# Substitutions in a minibinder against yeast Vps25

The target is vacuolar protein-sorting-associated protein 25 (Vps25) from Saccharomyces cerevisiae.

Target sequence: MSALPPVYSFPPLYTRQPNSLTRRQQISTWIDIISQYCKTKKIWYMSVDGTVINDNELDSGSTDNDDSKKISKNLFNNEDIQRSVSQVFIDEIWSQMTKEGKCLPIDQSGRRSSNTTTTRYFILWKSLDSWASLILQWFEDSGKLNQVITLYELSEGDETVNWEFHRMPESLLYYCLKPLCDRNRATMLKDENDKVIAIKVV

Starting binder sequence: SDELVDELLRTKDYGTIEAYAKRFIRLLRRLDGEGDEETEEQRRSSDSNLSDLMEFLTYDDDSEETIQAKKRNLRELMELIERLERELRAR

Modelled complex:
Amino acid sequence: MSALPPVYSFPPLYTRQPNSLTRRQQISTWIDIISQYCKTKKIWYMSVDGTVINDNELDSGSTDNDDSKKISKNLFNNEDIQRSVSQVFIDEIWSQMTKEGKCLPIDQSGRRSSNTTTTRYFILWKSLDSWASLILQWFEDSGKLNQVITLYELSEGDETVNWEFHRMPESLLYYCLKPLCDRNRATMLKDENDKVIAIKVV
Amino acid sequence: SDELVDELLRTKDYGTIEAYAKRFIRLLRRLDGEGDEETEEQRRSSDSNLSDLMEFLTYDDDSEETIQAKKRNLRELMELIERLERELRAR
């Protein structure tokens, strides 16, 4: 409810507008809806058709699997008003969102994609550089500089539970941490299969 | 009705169109259970929400395609308002 603004219930939002200035604002409004919804629900990615699975309702301490059901929603299909956005226009929205650096096209493995292999988008309600700065701040505040910290500990560890990057997918963490490495503030460490599993921040 | 939509757009009665948009926002809040009381944050958010809606209703472009789109957009708003008012009365 509070994650979706009144304009989400406004049927004309779902029809590509012919006036170019109105359409630019329409696309901007959709980008804001996507970003704010994902930020509020802690949803890190969406499928190209707009489908999300909200895992935040599955508490890691809960063992009741009979009532455990991931909530699946297509953000571009509003059943309450019986409207949906065409895939052609959805692709225009993704294109502009990518151009603005507010999402990152990825393939099924979570690697950055720039072609027909895109199956999902990471939603960047903070830029990669902003995430990098936030993660660096955690290293400084937590006294973890000059120590090897796994990507698993950064995402799932008890010491990050109150930080906005907590439970960020490791494939996205990789992209968020690269700026630190590019600035010579960090070194990534790999396992025996050449997969990045840890980082040392200085 | 279609006649009212045509008149509002022909005369560019943006004040009346804005009143419909504000009514829509109020109806959504009431269906959410928020009542009539409004925080300062809700008031500022309502101004932004109103602006988002008005972008679809009040732009100046005399092309035939655009005129038909404005008519459709306003009709859809008015039809949704009627539906929401029926839903609210049924509660």

All structures and binding outcomes here are computed predictions, not measurements.

## 1. Asp52Ile

Asp52, in binder helix 3, rests against target Val7. The model predicts impaired binding for Asp52Ile, so the starting design remains the parent sequence, the best so far and the basis for the next candidate.

Ile52 lies against target Gln25 and Thr29 instead. Despite some gains elsewhere, the helix loses packing at target Pro6 and Val7 and a backbone hydrogen bond with Thr22. The bulky hydrocarbon may be nudging it out of place.

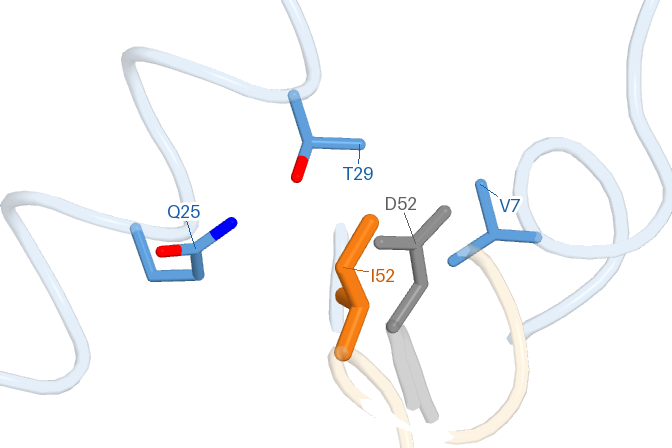
Asp52Ile near target Val7, Gln25 and Thr29, with the old side chain gray, the new one orange and target residues blue. These views use one predicted model apiece and draw its polar contacts as dashes; a bond that most other predictions lack is treated as absent in the text.

## 2. Leu28Thr + Asn49Tyr

Binder Leu28 (helix 2) and Asn49 (helix 3) both touch target Pro6. This pair seems to diminish predicted affinity and is dropped.

Tyr49 packs against target Pro6 and Val7 and hydrogen-bonds to their backbone, while Thr28 only grazes Pro6 and Ser9. Binder Asp52 and Leu53 lose target Val7. Crowding by tyrosine or loss of leucine packing could be responsible, and this candidate cannot separate them.

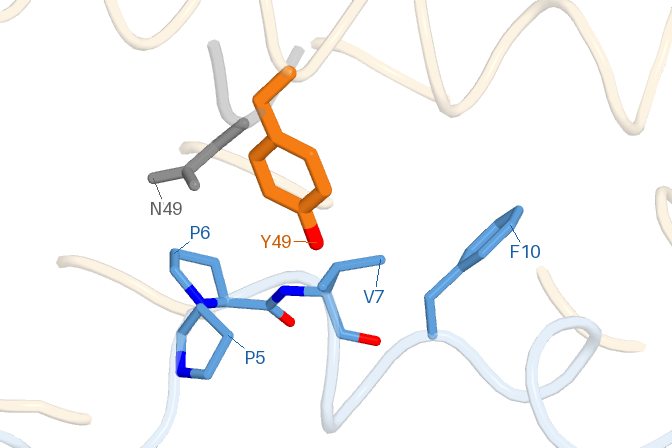
Asn49Tyr beside target Pro5, Pro6, Val7 and Phe10.

## 3. Asp32Tyr

Asp32, in binder helix 2, makes only glancing contact with target Met1. Under Asp32Tyr, modelled binding is worse, and the parent sequence stands.

The ring finds no steady partner on the target, and binder Asp52 loses target Val7. These small changes do not clearly explain the decline.

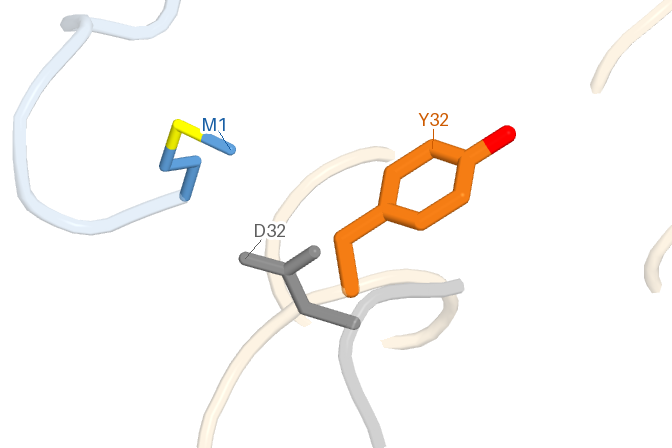
Asp32Tyr with target Met1.

## 4. Glu55Thr

Glu55, in binder helix 3, has a backbone hydrogen bond with target Thr22 and leans on Gln25. Per the model, Glu55Thr probably does not alter affinity much, and it is not kept.

Thr55 touches both target residues without the hydrogen bond. New binder contacts at target Pro6 and Asn19 may offset those lost by binder Tyr59 and Leu80.

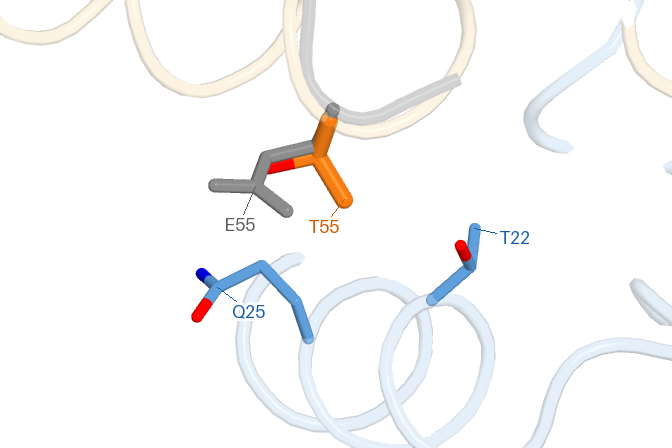
Glu55Thr next to target Thr22 and Gln25.

## 5. Thr66Trp + Leu77Met

In binder helix 4, Thr66 skims target Pro18 and Asn19, and Leu77 sits against target Phe10. In this variant, the predicted association is weaker than in the parent sequence, so neither substitution is retained.

Trp66 covers Pro18 and Asn19 and hydrogen-bonds to the Pro18 backbone, while Met77 still meets Phe10. Other hydrogen bonds appear, but binder Asp61 loses its bond to target Asn19, and helix 3 loses packing at target Val7 and Gln25. The large indole may disturb its neighbours, or flexible methionine may fit less well.

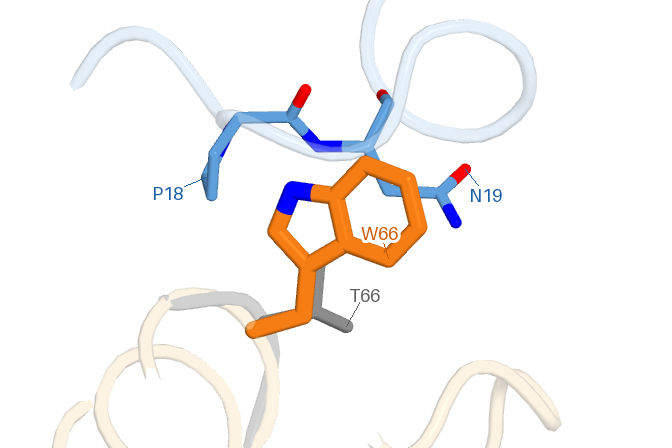
Thr66Trp beside target Pro18 and Asn19.

## 6. Leu28Val

Binder Leu28 lies against target Pro6. Model output for Leu28Val shows essentially unaltered binding, and leucine stays.

The shorter valine still reaches Pro6, as binder Phe24 and Ile25 now do, while Asp52 and Leu53 lose target Val7. The packing appears to be redistributed with no net benefit.

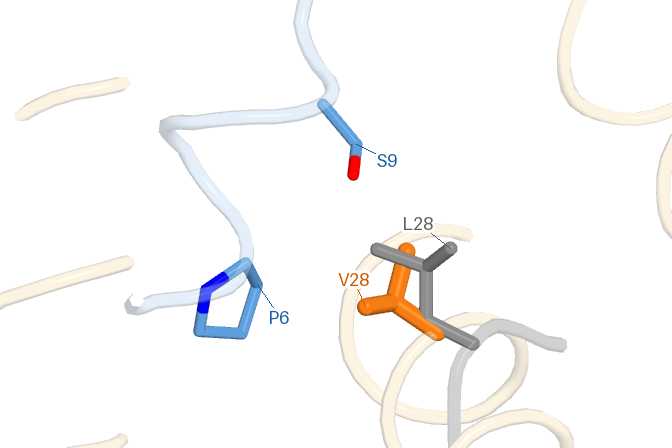
Leu28Val near target Pro6 and Ser9.

## 7. Asp32Asn

This candidate removes the charge from binder Asp32, which just brushes target Met1. Asp32Asn seems to leave predicted affinity intact and is not carried forward.

Asn32 has no consistent target contact, and binder Leu80 slips off target Pro11. The negative charge at this peripheral position probably contributes little.

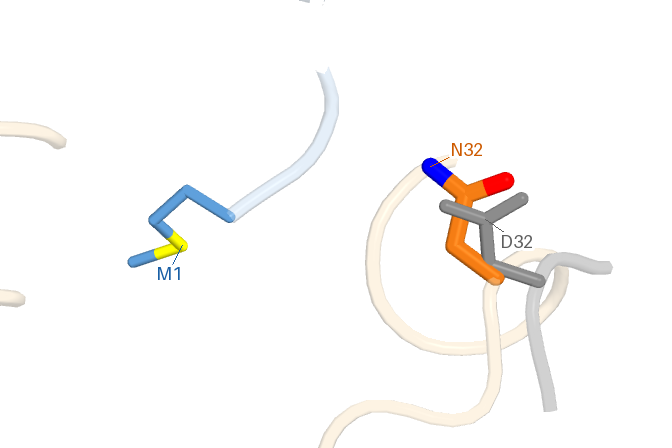
Asp32Asn with target Met1.

## 8. Leu53Ile

Leu53, in binder helix 3, touches target Val7 and Phe10. Under Leu53Ile, predicted binding is slightly better, and this candidate becomes the parent sequence.

Ile53 packs against Phe10, while binder Ile25 picks up target Pro6 and binder Thr66 picks up target Asn19. Isoleucine keeps leucine's size and hydrophobicity but branches nearer the backbone, which may let the helices settle a little better.

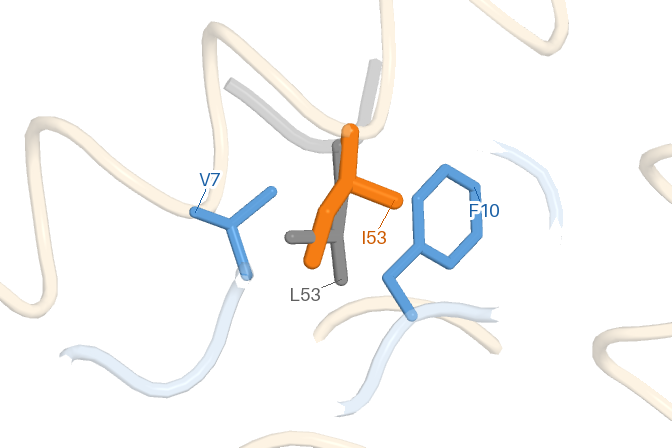
Leu53Ile beside target Val7 and Phe10.

## 9. Phe56Met + Asn73Tyr

Binder Phe56 (helix 3) nestles among target Phe10, Pro12, Leu13, Gln17, Thr22 and Gln26. Binder Asn73 (helix 4) touches Pro12 and hydrogen-bonds to Gln17. Per the model, this pair probably lowers affinity sharply, and it is discarded.

Met56 no longer reaches Thr22 or Gln26. Tyr73 keeps the Gln17 bond, but binder Thr66 and Ala69 lose target Asn19 and Pro18, respectively. Methionine may underfill the ring's space, tyrosine may push the target loop away, or both.

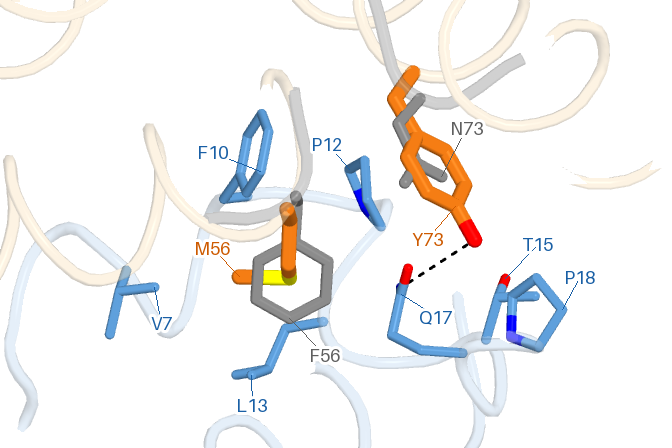
Phe56Met + Asn73Tyr among target residues including Phe10, Pro12, Leu13 and Gln17.

## 10. Ser45Val

Ser45, in binder helix 3, has no stable contact with the target. The Ser45Val variant is predicted to bind about as strongly as the parent sequence, which is retained.

Val45 only just reaches target Pro6. Contacts gained at target Met1, Thr15 and Ile81 may balance those lost by binder Glu55 and Thr66.

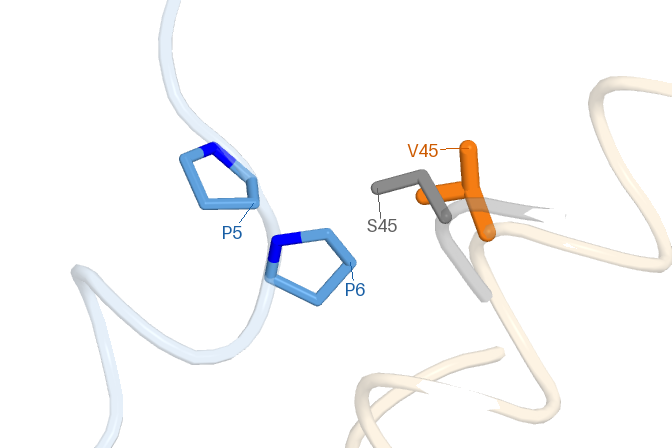
Ser45Val near target Pro5 and Pro6.

## 11. Glu55Met

In the parent sequence, binder Glu55 hydrogen-bonds with target Thr22 and packs against Thr22 and Gln25. Model output for Glu55Met shows severely impaired binding, so glutamate stays.

The model cannot place this binder reliably, leaving no new contacts to interpret. Threonine was tolerated here in the starting design, so one possibility is that a long nonpolar side chain suits this polar patch poorly.

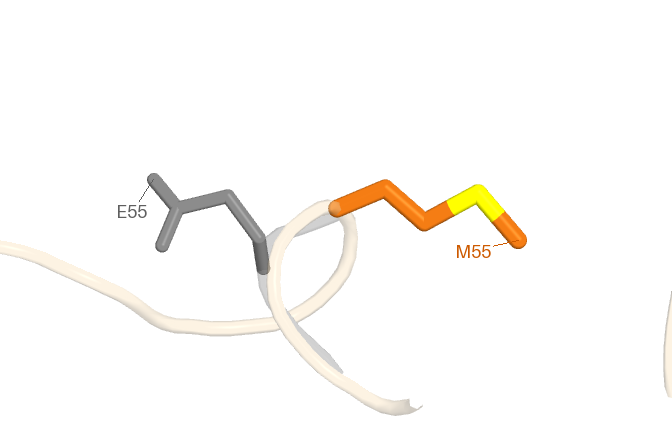
Glu55Met with the old binder laid onto the new pose, where no target residue is close enough to be drawn.

## 12. Asp52Ala

Binder Asp52 now hydrogen-bonds to target Gln25. Asp52Ala seems to enhance predicted affinity and joins Leu53Ile in the parent sequence.

Ala52 makes only faint contact with target Val7, Gln25 and Thr29, so added packing does not explain the gain. Alanine favors helices and may avoid the cost of partly burying a charge, without the bulk of isoleucine.

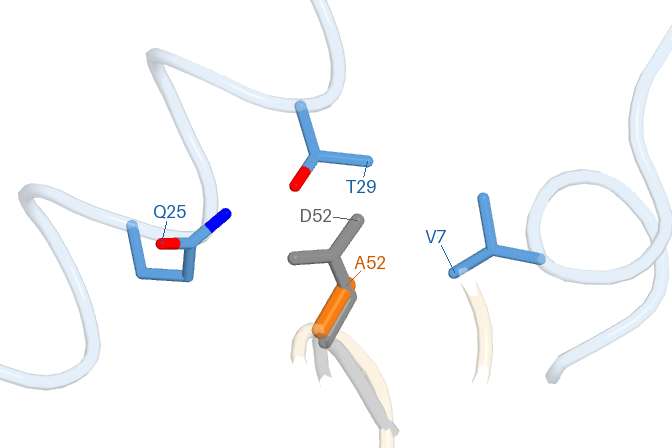
Asp52Ala facing target Val7, Gln25 and Thr29.

## 13. Asn49Ser + Ala52Thr

Binder Asn49 touches target Pro6 and Val7 and hydrogen-bonds to the Val7 backbone, while binder Ala52 sits loosely by target Val7, Gln25 and Thr29. Under this pair, computed binding is slightly better, and both substitutions are kept.

Ser49 preserves the asparagine's interactions. Thr52 packs against all three of its target neighbours and hydrogen-bonds to Gln25 and Thr29, although binder Ile53 and Leu57 lose target Val7 and Phe10, respectively. A small, neutral hydroxyl side chain plausibly suits this partly polar site, but neither substitution is tested alone.

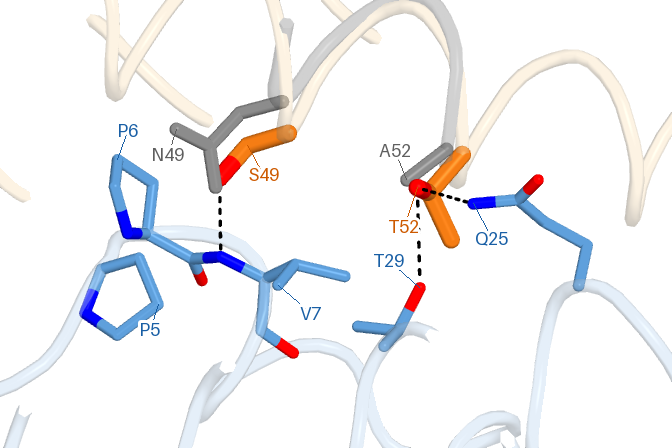
Asn49Ser + Ala52Thr with target Pro5, Pro6, Val7, Gln25 and Thr29.

## 14. Glu55Gln

Binder Glu55 hydrogen-bonds to the backbone and side chain of target Thr22 and also touches Gln25. Per the model, Glu55Gln probably lowers affinity greatly, and the parent sequence is unchanged.

No trustworthy binding arrangement emerges. Glutamine has nearly the same shape, but it lacks the charge and swaps an acceptor oxygen for a donor group, which could disrupt bonding to Thr22. Charge alone is an incomplete explanation, since neutral threonine was tolerated in the starting design.

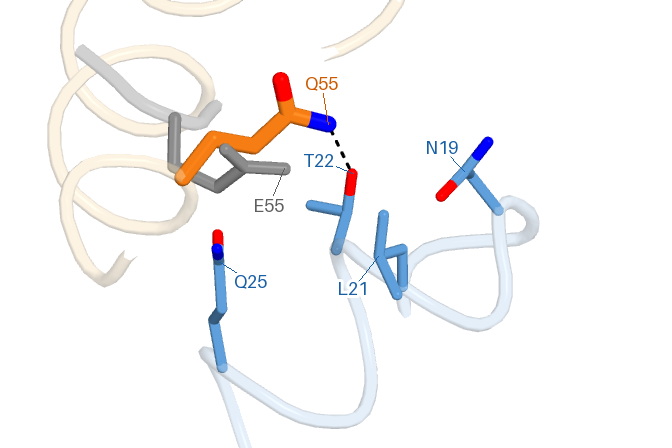
Glu55Gln with target Asn19, Leu21, Thr22 and Gln25.

## 15. Leu28Asn

Binder Leu28 now contacts target Pro6 and Ser9. In the Leu28Asn variant, binding is expected to be about as strong as in the parent sequence, so leucine remains.

Asn28 still touches Pro6 and adds a hydrogen bond to Ser9, while binder Asp32 meets target Met1. The polar bond may compensate for the reduced hydrophobic surface.

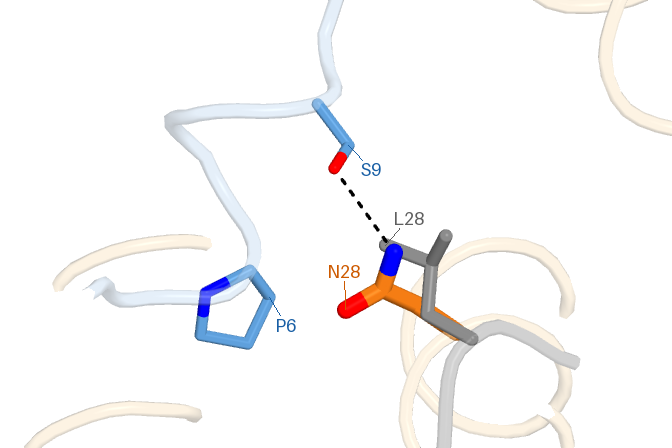
Leu28Asn beside target Pro6 and Ser9.

## The resulting design and what the target favors

The best design is candidate 13, which carries Asn49Ser + Asp52Thr + Leu53Ile relative to the start. Its predicted binding is far better than the starting design's, and its interface is modelled with confidence.

Final binder sequence: SDELVDELLRTKDYGTIEAYAKRFIRLLRRLDGEGDEETEEQRRSSDSSLSTIMEFLTYDDDSEETIQAKKRNLRELMELIERLERELRAR

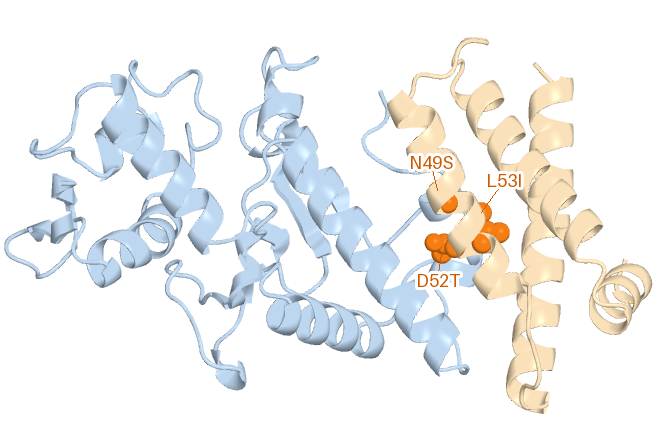
The whole final complex, with the target pale blue, the binder pale orange and side chains that differ from the start as orange spheres.

The predictions favor a hydrophobic centre in which binder Phe24, Ile53, Phe56 and Leu77 surround target Phe10. Aromatic Phe56 reaches most widely, and isoleucine has a slight edge over leucine at position 53.

Around that centre, they favor well-matched polar groups. Binder Glu55 bonds to target Thr22, Asn73 to target Gln17 and Ser49 to the target Val7 backbone, while binder Glu76 forms a salt bridge with target Arg83. Position 52 does best when small and uncharged, as alanine or as threonine paired with Ser49. Binder position 28 is more permissive, accepting valine or asparagine, and position 45 accepts valine.

The predictions argue against methionine or glutamine at binder position 55 and against Phe56Met + Asn73Tyr above all. They also disfavor isoleucine at 52, tyrosine at 32, and the pairs Leu28Thr + Asn49Tyr and Thr66Trp + Leu77Met, even though the large aromatic residues in those pairs make new hydrogen bonds.